# A helical minibinder against an ABC transporter protein

Let us begin with a phenylalanine in a loop of our target, an ABC transporter family protein from Lactobacillaceae. Around its ring lie other greasy side chains, interspersed with polar and charged ones. The structures and binding effects we will follow were all predicted by computer, and none was measured.

Here is the target: MMFEFDCVSYQYADTVGLDEVSFTIDAGDAVAIMGPNGSGKSTLFKLMCGLLKPTAGTYTYQHATPDFDQLRQTVGFVFQNSDVQLFNETVTDELAFGPLQLGLPEATVQQRVADVIDLLGLASLANRVPYQLSGGEQKLVALGSVLTMNPQTIILDEPFNGLAISYQNRLIDLLNTLHAHGKTIIMSSHDFAKTVPMVDRIVTLNENHQLDFATETSALTVAQEELLNRL

And here is the starting binder, 84 residues long: MSSFRFAFKLLRKIDIKSVSSLFAIIYEAFYFMDELYDEIREEYEKNPDIFTEEEMKEIIREAREEFREELKELLKKFREKKKQ

A model of the two together, with the target as the first chain:
Amino acid sequence: MMFEFDCVSYQYADTVGLDEVSFTIDAGDAVAIMGPNGSGKSTLFKLMCGLLKPTAGTYTYQHATPDFDQLRQTVGFVFQNSDVQLFNETVTDELAFGPLQLGLPEATVQQRVADVIDLLGLASLANRVPYQLSGGEQKLVALGSVLTMNPQTIILDEPFNGLAISYQNRLIDLLNTLHAHGKTIIMSSHDFAKTVPMVDRIVTLNENHQLDFATETSALTVAQEELLNRL
Amino acid sequence: MSSFRFAFKLLRKIDIKSVSSLFAIIYEAFYFMDELYDEIREEYEKNPDIFTEEEMKEIIREAREEFREELKELLKKFREKKKQ
């Protein structure tokens, strides 16, 4: 198990974030978190990243009670608005930032940056200012900045939204490659048809901030598919 | 608009004591900015008479630049303190 949620609730001061949600994510799974806007997908991601703690219930990460430091070392996050996480002077600097803050040897940092540039095809952008790039380029650089941290788990919030189709296809191929190499991939999406071929499991939240269903993709019923297509 | 300036002023007062705390604060700031962008876009969609699309993009860009400058200053303070 990578994550095991047991009746997890989160209550903000004046609204419900999540209400008694239970499900599991296995290590190496690709998982879609689906549901209408306001169903609690963002709250769930904040719990997985260690930015919130449950107000009731419990969850584990890698079979242990998670702590904030552990989650940030092993869970990376790619934001829907990827330019929010891009603040360095060049793409190279952006990719190096996380490993440098961890105090890794400079040779190790340089090798990780080079490997990620090769993987994502960023060589022509290496000296560009990241927040001046196109939205698709920014998404790839943001993914790269997460990858240089060598996380076990990658969370992506609406990763295809607003991207040209060519960038959507590149991102799909990259995420499938990462999944095939054993990374745990967790993403939110409103595009069921694009998402379903990518994932092993679907976790669905409803408008009451509760789990609607969690199932392997191969076990979806016709009714569940119809629901997910209407999202 | 004024709420994001208030949040940035609070970042200036934070004393970051460890690398772990640095990452926590940075990710909280990223989440804040991500939610702010969505809120600005929602206000534009509700009331397009208030802003043109270009004005909305300029507001977001200005917020991003201010956010970037505050992060750089925070990192500078962190690195200086680490050398002590």
């Amino acid at each position: 198990m990578m994550f095991e949620f047991d009746c997890v609730s989160y209550q903000y001061a004046d609204t419900v974030g999540l209400d008694e949600v239970s499900f599991t994510i296995d290590a190496g799974d690709a998982v879609a978190i689906m549901g209408p806007n306001g169903s609690g997908k963002s709250t769930l991601f904040k719990l997985m990243c260690g930015l919130l703690k449950p107000t009731a219930g419990t969850y584990t990460y890698q079979h242990a009670t998670p702590d904030f430091d552990q989650l940030r070392q092993t869970v990376g996050f790619v934001f829907q608005n990827s330019d929010v996480q891009l603040f360095n002077e060049t793409v190279t600097d952006e990719l190096a930032f996380g490993p440098l803050q961890l105090g890794l040897p400079e040779a190790t940092v340089q090798q990780r940056v080079a490997d990620v540039i090769d993987l994502l095809g960023l060589a022509s952008l290496a000296n560009r200012v990241p927040y001046q790039l196109s939205g698709g380029e920014q998404k790839l650089v943001a993914l790269g900045s997460v990858l240089t941290m060598n996380p076990q788990t990658i969370i992506l919030d609406e990763p295809f939204n607003g991207l040209a189709i060519s960038y959507q296809n590149r991102l799909i191929d990259l995420l499938n490659t990462l999944h095939a190499h054993g990374k745990t991939i967790i993403m939110s999406s409103h595009d069921f048809a694009k998402t379903v071929p990518m994932v092993d499991r679907i976790v669905t939240l409803n408008e009451n901030h509760q789990l609607d269903f969690a199932t392997e993709t191969s076990a979806l019923t016709v009714a569940q598919e119809e629901l997910l297509n209407r999202l | 608009m004024s709420s994001f300036r208030f949040a940035f002023k609070l970042l200036r007062k934070i004393d970051i004591k460890s690398v772990s705390s640095l990452f926590a604060i940075i990710y909280e700031a990223f989440y804040f900015m991500d939610e702010l962008y969505d809120e600005i876009r929602e206000e534009y969609e509700k009331n397009p008479d208030i802003f043109t699309e270009e004005e909305m993009k300029e507001i977001i860009r200005e917020a991003r630049e201010e956010f970037r400058e505050e992060l750089k200053e925070l990192l500078k303070k962190f690195r200086e303190k680490k050398k002590q």

That phenylalanine is the target's Phe87. At the outset, the binder met it with Phe30 from helix 2 and Arg68, Leu71 and Leu75 from helix 3. Helix 2 also stretched from the target's Gln101 to its Asn81. Each variant was made by mutating the current lead, the best binder so far, and was compared with it.

## E35Y and Y37N

The first variant, with E35Y and Y37N in helix 2, scored below the starting design. Glu35 had formed a salt bridge with the target's Lys46, whereas tyrosine found no lasting partner. Tyr37 had rested against the target's Asn81 and Val84, which the smaller asparagine only grazed. The binder's Asp34 also lost its hydrogen bond to Asn81, so several losses could have contributed.

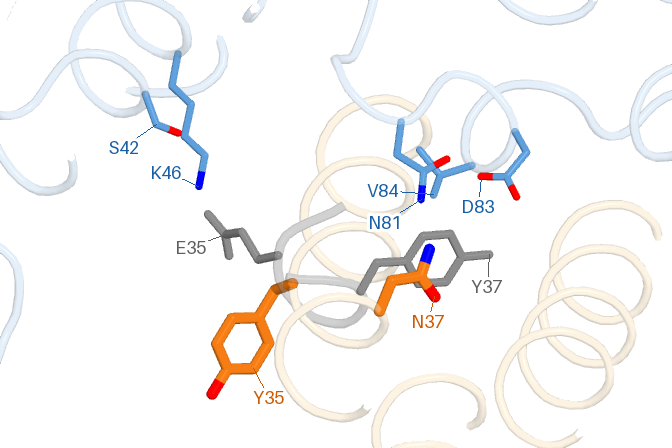
Y37N and E35Y near target Lys46, Asn81 and Val84, with old side chains in gray, new ones in orange and target residues in blue. Throughout, dashed lines are the polar contacts of just the one model drawn; the discussion ignores those that don't recur across predictions.

## I26M and D38N

I26M and D38N, both in helix 2, were predicted to be advantageous. Ile26 had touched the target's Phe97, and the longer, flexible methionine reached Phe87 as well. Asp38 had only brushed the target's Asn81, while asparagine hydrogen-bonded to it. Either gain might explain the result, and both mutations entered the current lead.

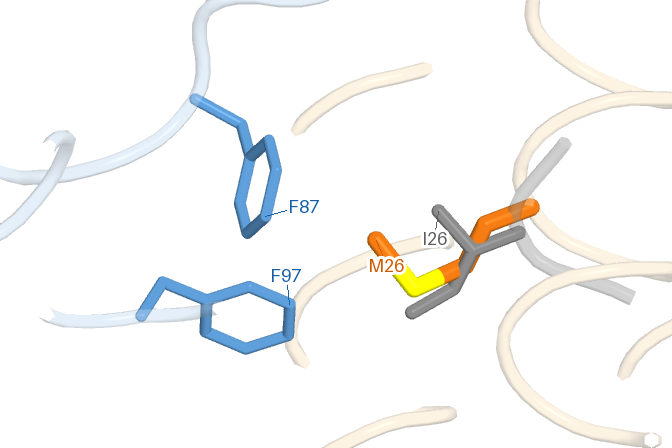
I26M beside target Phe87 and Phe97.

## L71R

On its own, L71R in helix 3 was predicted to be severely damaging. Arginine lay against the target's Phe87, as leucine had, while the binder's Phe23 lost touch with target Leu102. Presumably a charged group was costly in this greasy spot, even with the local contact preserved.

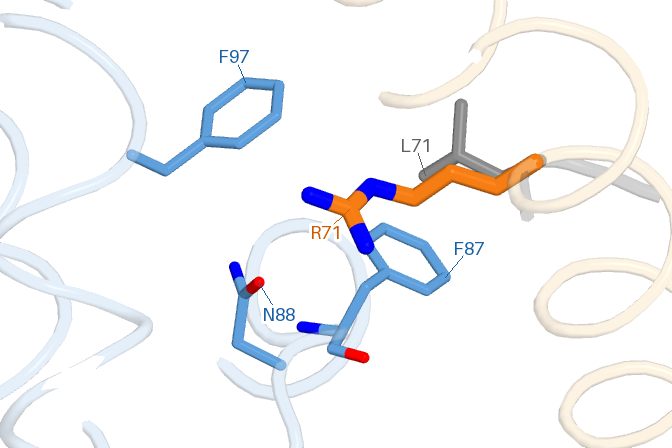
L71R with target Phe87, Asn88 and Phe97.

## R64D and L75I

The helix 3 pair R64D and L75I was inferior by the score. Arg64 had made a salt bridge with the target's Asp83, so aspartate put one negative charge beside another. Ile75 kept leucine's contacts with target Phe87 and Phe97, leaving repulsion as the likelier cause.

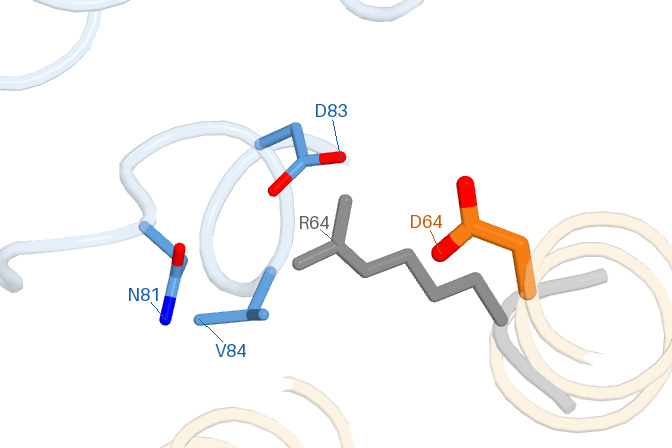
R64D near target Asn81, Asp83 and Val84.

## V19L, S20T and F67L

Next came V19L and S20T in helix 2 with F67L in helix 3, which scored far below the current lead. Leu19 still met the target's Gln101, Thr20 kept serine's hydrogen bond to target Asp69, and position 67 still skimmed target Val84. The binder's Ala24 slipped away from target Arg72, but the contacts hardly explain so large a drop.

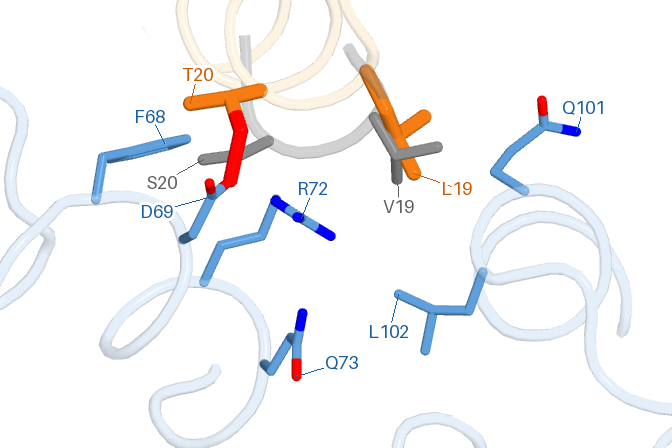
S20T and V19L among target Asp69, Arg72, Gln101 and Leu102.

## Y27Q

The single mutation Y27Q in helix 2 was computed to be favorable and was carried forward. Tyrosine had pressed against the target's Leu51, Phe77 and Phe79. Glutamine kept Leu51 and Phe79 and exchanged Phe77 for Cys49. Perhaps a slimmer, more flexible side chain fitted this space more comfortably than a ring.

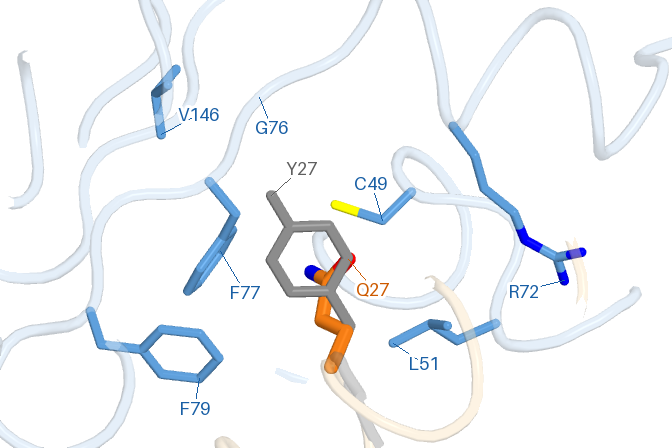
Y27Q with target Cys49, Leu51, Phe77 and Phe79.

## N38Q, R68D and K82M

N38Q in helix 2, with R68D and K82M in helix 3, was predicted to be harmful. Glutamine failed to keep Asn38's hydrogen bond to the target's Asn81, and the binder's Asp34 lost its bonds there too. Arg68 had lain along target Phe87 and Tyr131, whereas the short aspartate scarcely reached Phe87. Met82 gave up only a glancing contact with target Gln101, so the other losses probably mattered more.

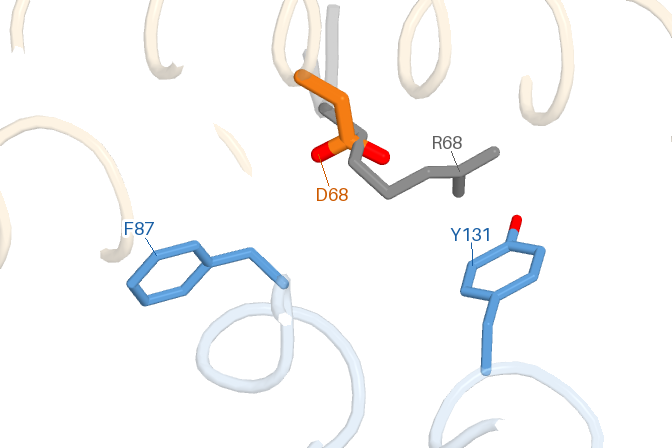
R68D beside target Phe87 and Tyr131.

## E28D, F30I and Y31H

Combining E28D, F30I and Y31H in helix 2 was computed to be strongly unfavorable. Asp28 drew back from the target's Leu51, and Ile30 lost the contact phenylalanine had made with target Phe87. His31 hydrogen-bonded to target Lys46 but surrendered tyrosine's contacts with Leu51 and Phe77. All the side chains had shrunk, and the new bond apparently could not repay the lost packing.

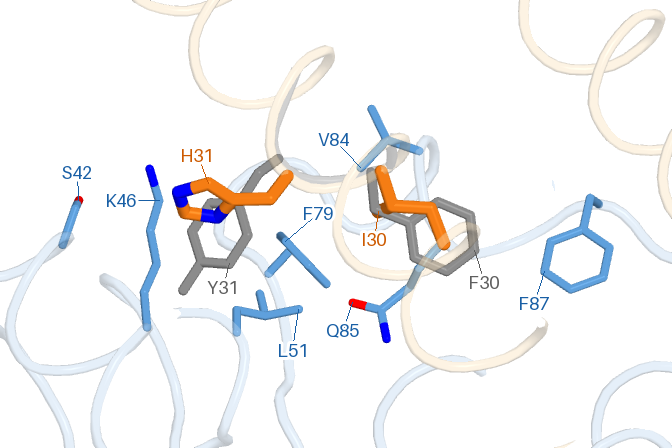
Y31H and F30I with target Lys46, Leu51, Phe79 and Phe87.

## A24V and F30L

A24V and F30L, again in helix 2, were far inferior by the score. Ala24 had sat against the target's Arg72, and Phe30 among its Phe79, Val84, Gln85 and Phe87. The variant could not be placed reliably on the target, so we have no new contacts to explain the result.

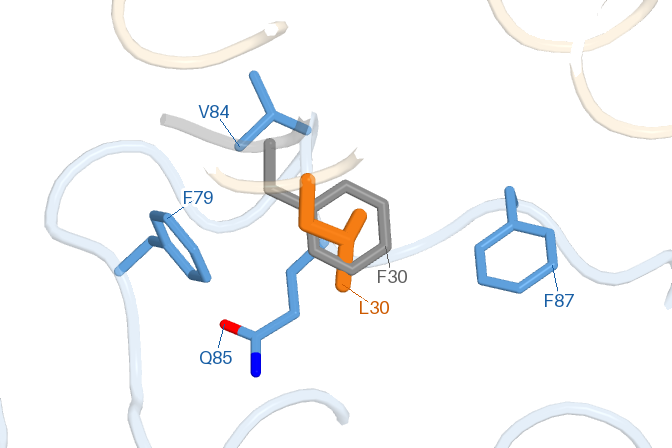
F30L with target Phe79, Val84, Gln85 and Phe87.

## E28K, L71F and F78M

With E28K in helix 2 and L71F and F78M in helix 3, the design scored far below the current lead. Lys28 still touched the target's Leu51 and Phe71 its Phe87. Met78 lost a faint contact with target Gln101, and the binder's Gln27 left target Phe79. Crowding at 71 or charge reversal at 28 might be responsible, but the contacts do not settle it.

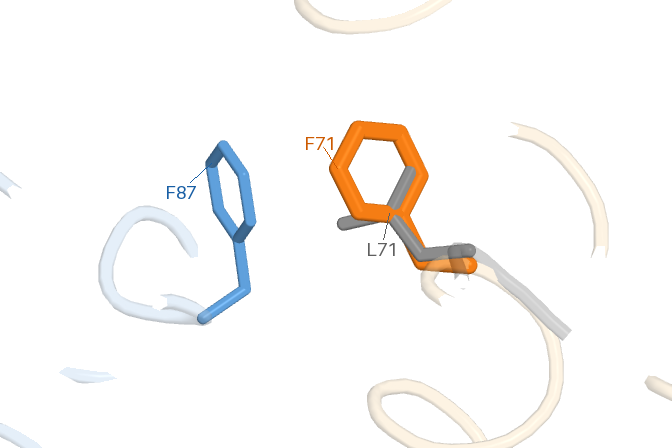
L71F beside target Phe87.

## L75V

L75V alone, in helix 3, was predicted to be tolerated, scoring about level with the current lead, which stayed in place. The smaller valine still reached the target's Phe87 and Phe97. Notice that the salt bridge from binder Glu35 to target Lys46 disappeared without a net penalty, suggesting it was dispensable.

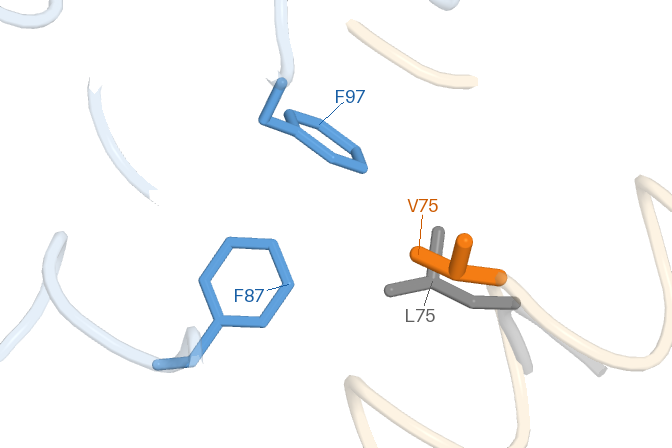
L75V with target Phe87 and Phe97.

## E28V and D34Y

The helix 2 mutations E28V and D34Y were predicted to be very harmful. Glu28 had touched the target's Leu51. Asp34, despite the like charge of target Asp157 nearby, had nestled against target Phe79 and hydrogen-bonded to Asn81, including its backbone. No trustworthy binding arrangement emerged for the variant. A bulky ring could have disrupted that polar fit, although Val28 may share the blame.

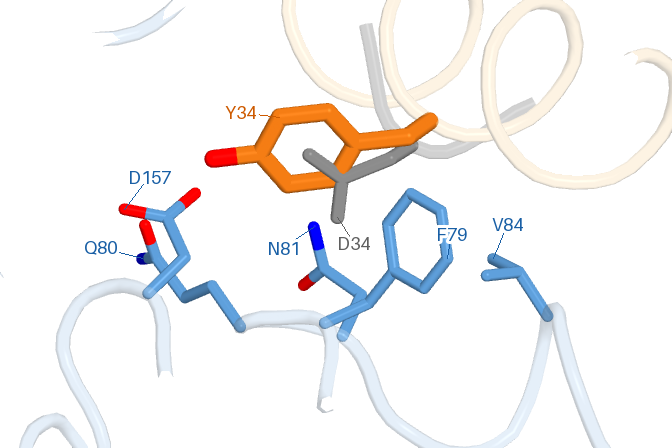
D34Y, with the variant laid onto the earlier design's pose, near target Phe79, Asn81 and Asp157.

## F30M, Y37I and R64L

F30M and Y37I in helix 2, together with R64L in helix 3, were superior by the score, and all joined the current lead. Met30 retained phenylalanine's contacts with the target's Phe79, Val84, Gln85 and Phe87, perhaps helped by its length and flexibility. Ile37 kept target Asn81 but released Asp83 and Val84. Leu64 gave up arginine's salt bridge, yet stayed against Asp83 and added Val84, which the binder's Asp34 now touched too. Better packing around that valine is plausible, though no mutation can be credited separately.

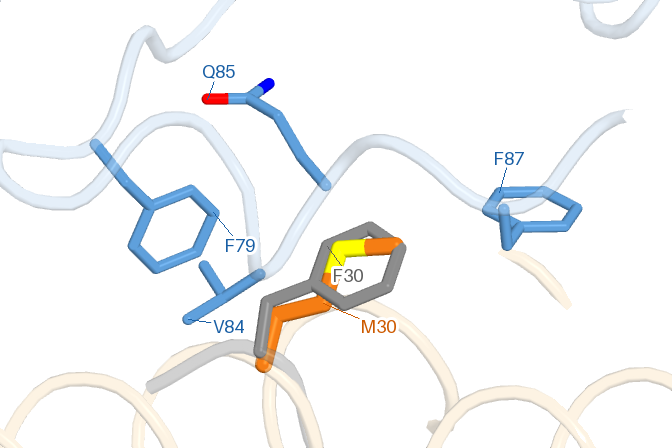
F30M among target Phe79, Val84, Gln85 and Phe87.

## Y31F, M56K and K82M

Y31F in helix 2, with M56K and K82M in helix 3, was predicted to be harmless, but did not displace the current lead. Phenylalanine preserved tyrosine's contacts with the target's Lys46, Leu51, Phe77 and Phe79, suggesting that the ring mattered more than the hydroxyl. Positions 56 and 82 had no persistent partner before or after.

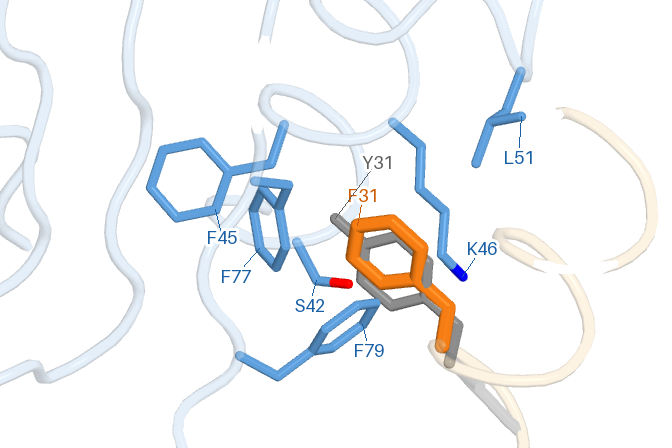
Y31F with target Lys46, Leu51, Phe77 and Phe79.

## A24W, L64G and L75R

A24W in helix 2, with L64G and L75R in helix 3, was computed to be unfavorable. Trp24 stayed against the target's Arg72. Arg75 kept target Phe87 and Phe97, adding a hydrogen bond to Asn88 and a salt bridge to Glu89. Gly64, however, lost leucine's contacts with target Asp83 and Val84. That loss, or glycine's tendency to loosen helices, may have outweighed the polar gains.

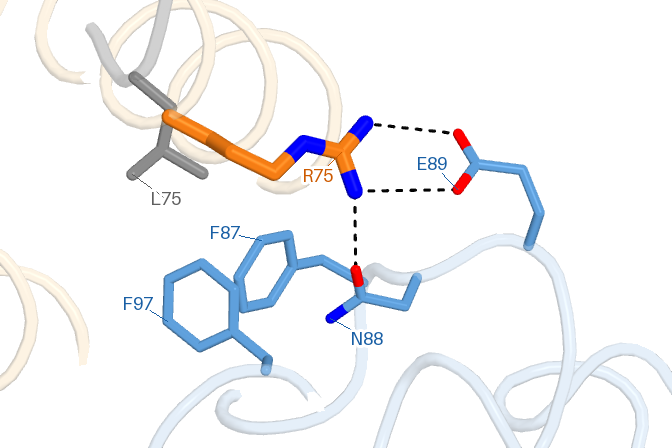
L75R with target Phe87, Asn88, Glu89 and Phe97.

## R12A, A24L and Y31F

R12A in helix 1, with A24L and Y31F in helix 2, scored about even with the current lead and was not kept. Position 12 remained clear of the target, and Phe31 again matched tyrosine's contacts. Leu24 kept target Arg72 and added Leu51, while the binder's Gln27 lost target Phe79, possibly an even trade.

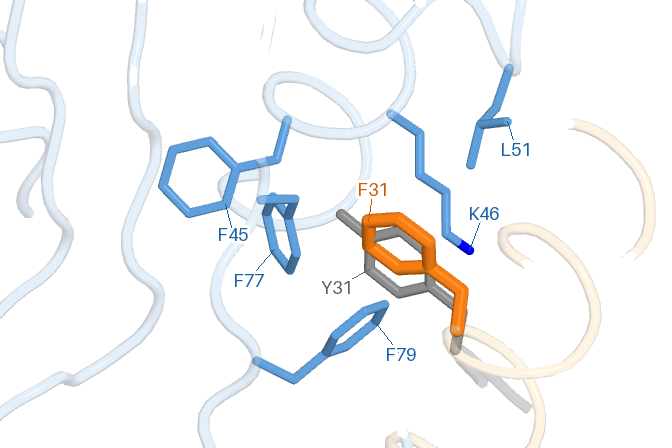
Y31F beside target Lys46, Leu51, Phe77 and Phe79.

## A24L and R68W

A24L in helix 2 with R68W in helix 3 scored below the current lead. Leu24 again added the target's Leu51. Trp68 kept arginine's contacts with target Phe87 and Tyr131 and hydrogen-bonded to the backbone of Asp83. Meanwhile, binder Gln27, Glu28 and Asp34 lost target Phe79, Leu51 and Val84, respectively. Since Leu24 had been tolerated in other company, the bulky tryptophan is the likelier cause.

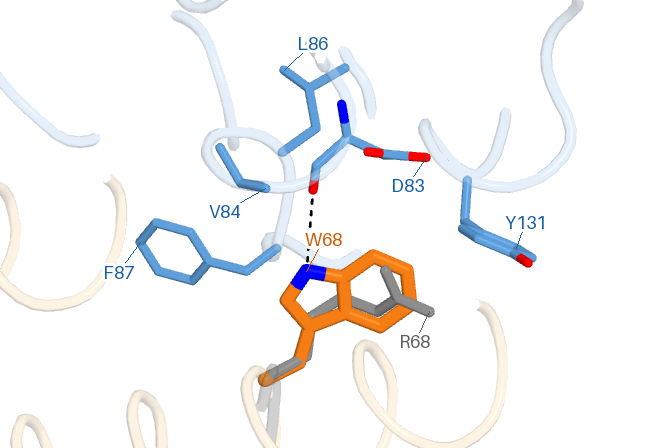
R68W with target Asp83, Phe87 and Tyr131.

## What this target wants from a binder

The best design carried I26M, Y27Q, F30M, Y37I, D38N and R64L. It scored far above the start, with a confidently predicted interface.

Here is its sequence: MSSFRFAFKLLRKIDIKSVSSLFAIMQEAMYFMDELINEIREEYEKNPDIFTEEEMKEIIREALEEFREELKELLKKFREKKKQ

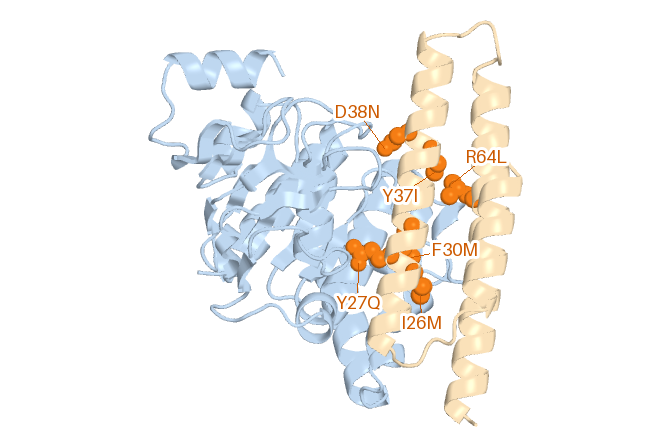
The final complex, with the target in pale blue, the binder in pale orange and side chains that differ from the start as orange spheres.

So let us return to the target's Phe87. The predictions favor surrounding it with nonpolar, nonaromatic side chains: methionine at binder positions 26 and 30, leucine at 71, and leucine or valine at 75. Arginine at 68 spans that ring and target Tyr131.

Along helix 2, they favor glutamine at 27 and tyrosine or phenylalanine at 31, facing the target's Leu51 and Phe79. Binder Asp34, Asn38 and Arg41 supply hydrogen bonds to target Asn81, with Ile37 alongside and Leu64 covering nearby Val84. At the other end, binder Ser20 bonds to target Asp69 and Arg72, while Phe23 meets Gln101, Leu102 and Met149.

The clearest predicted warning is against arginine at binder position 71. More tentatively, because these came in combination, the predictions discourage aspartate or glycine at 64, aspartate or tryptophan at 68, leucine or isoleucine at 30, histidine at 31, tyrosine at 34, and replacing Glu28. Several variants gained a hydrogen bond and still scored lower, so the predictions favor polar additions that leave the surrounding packing intact.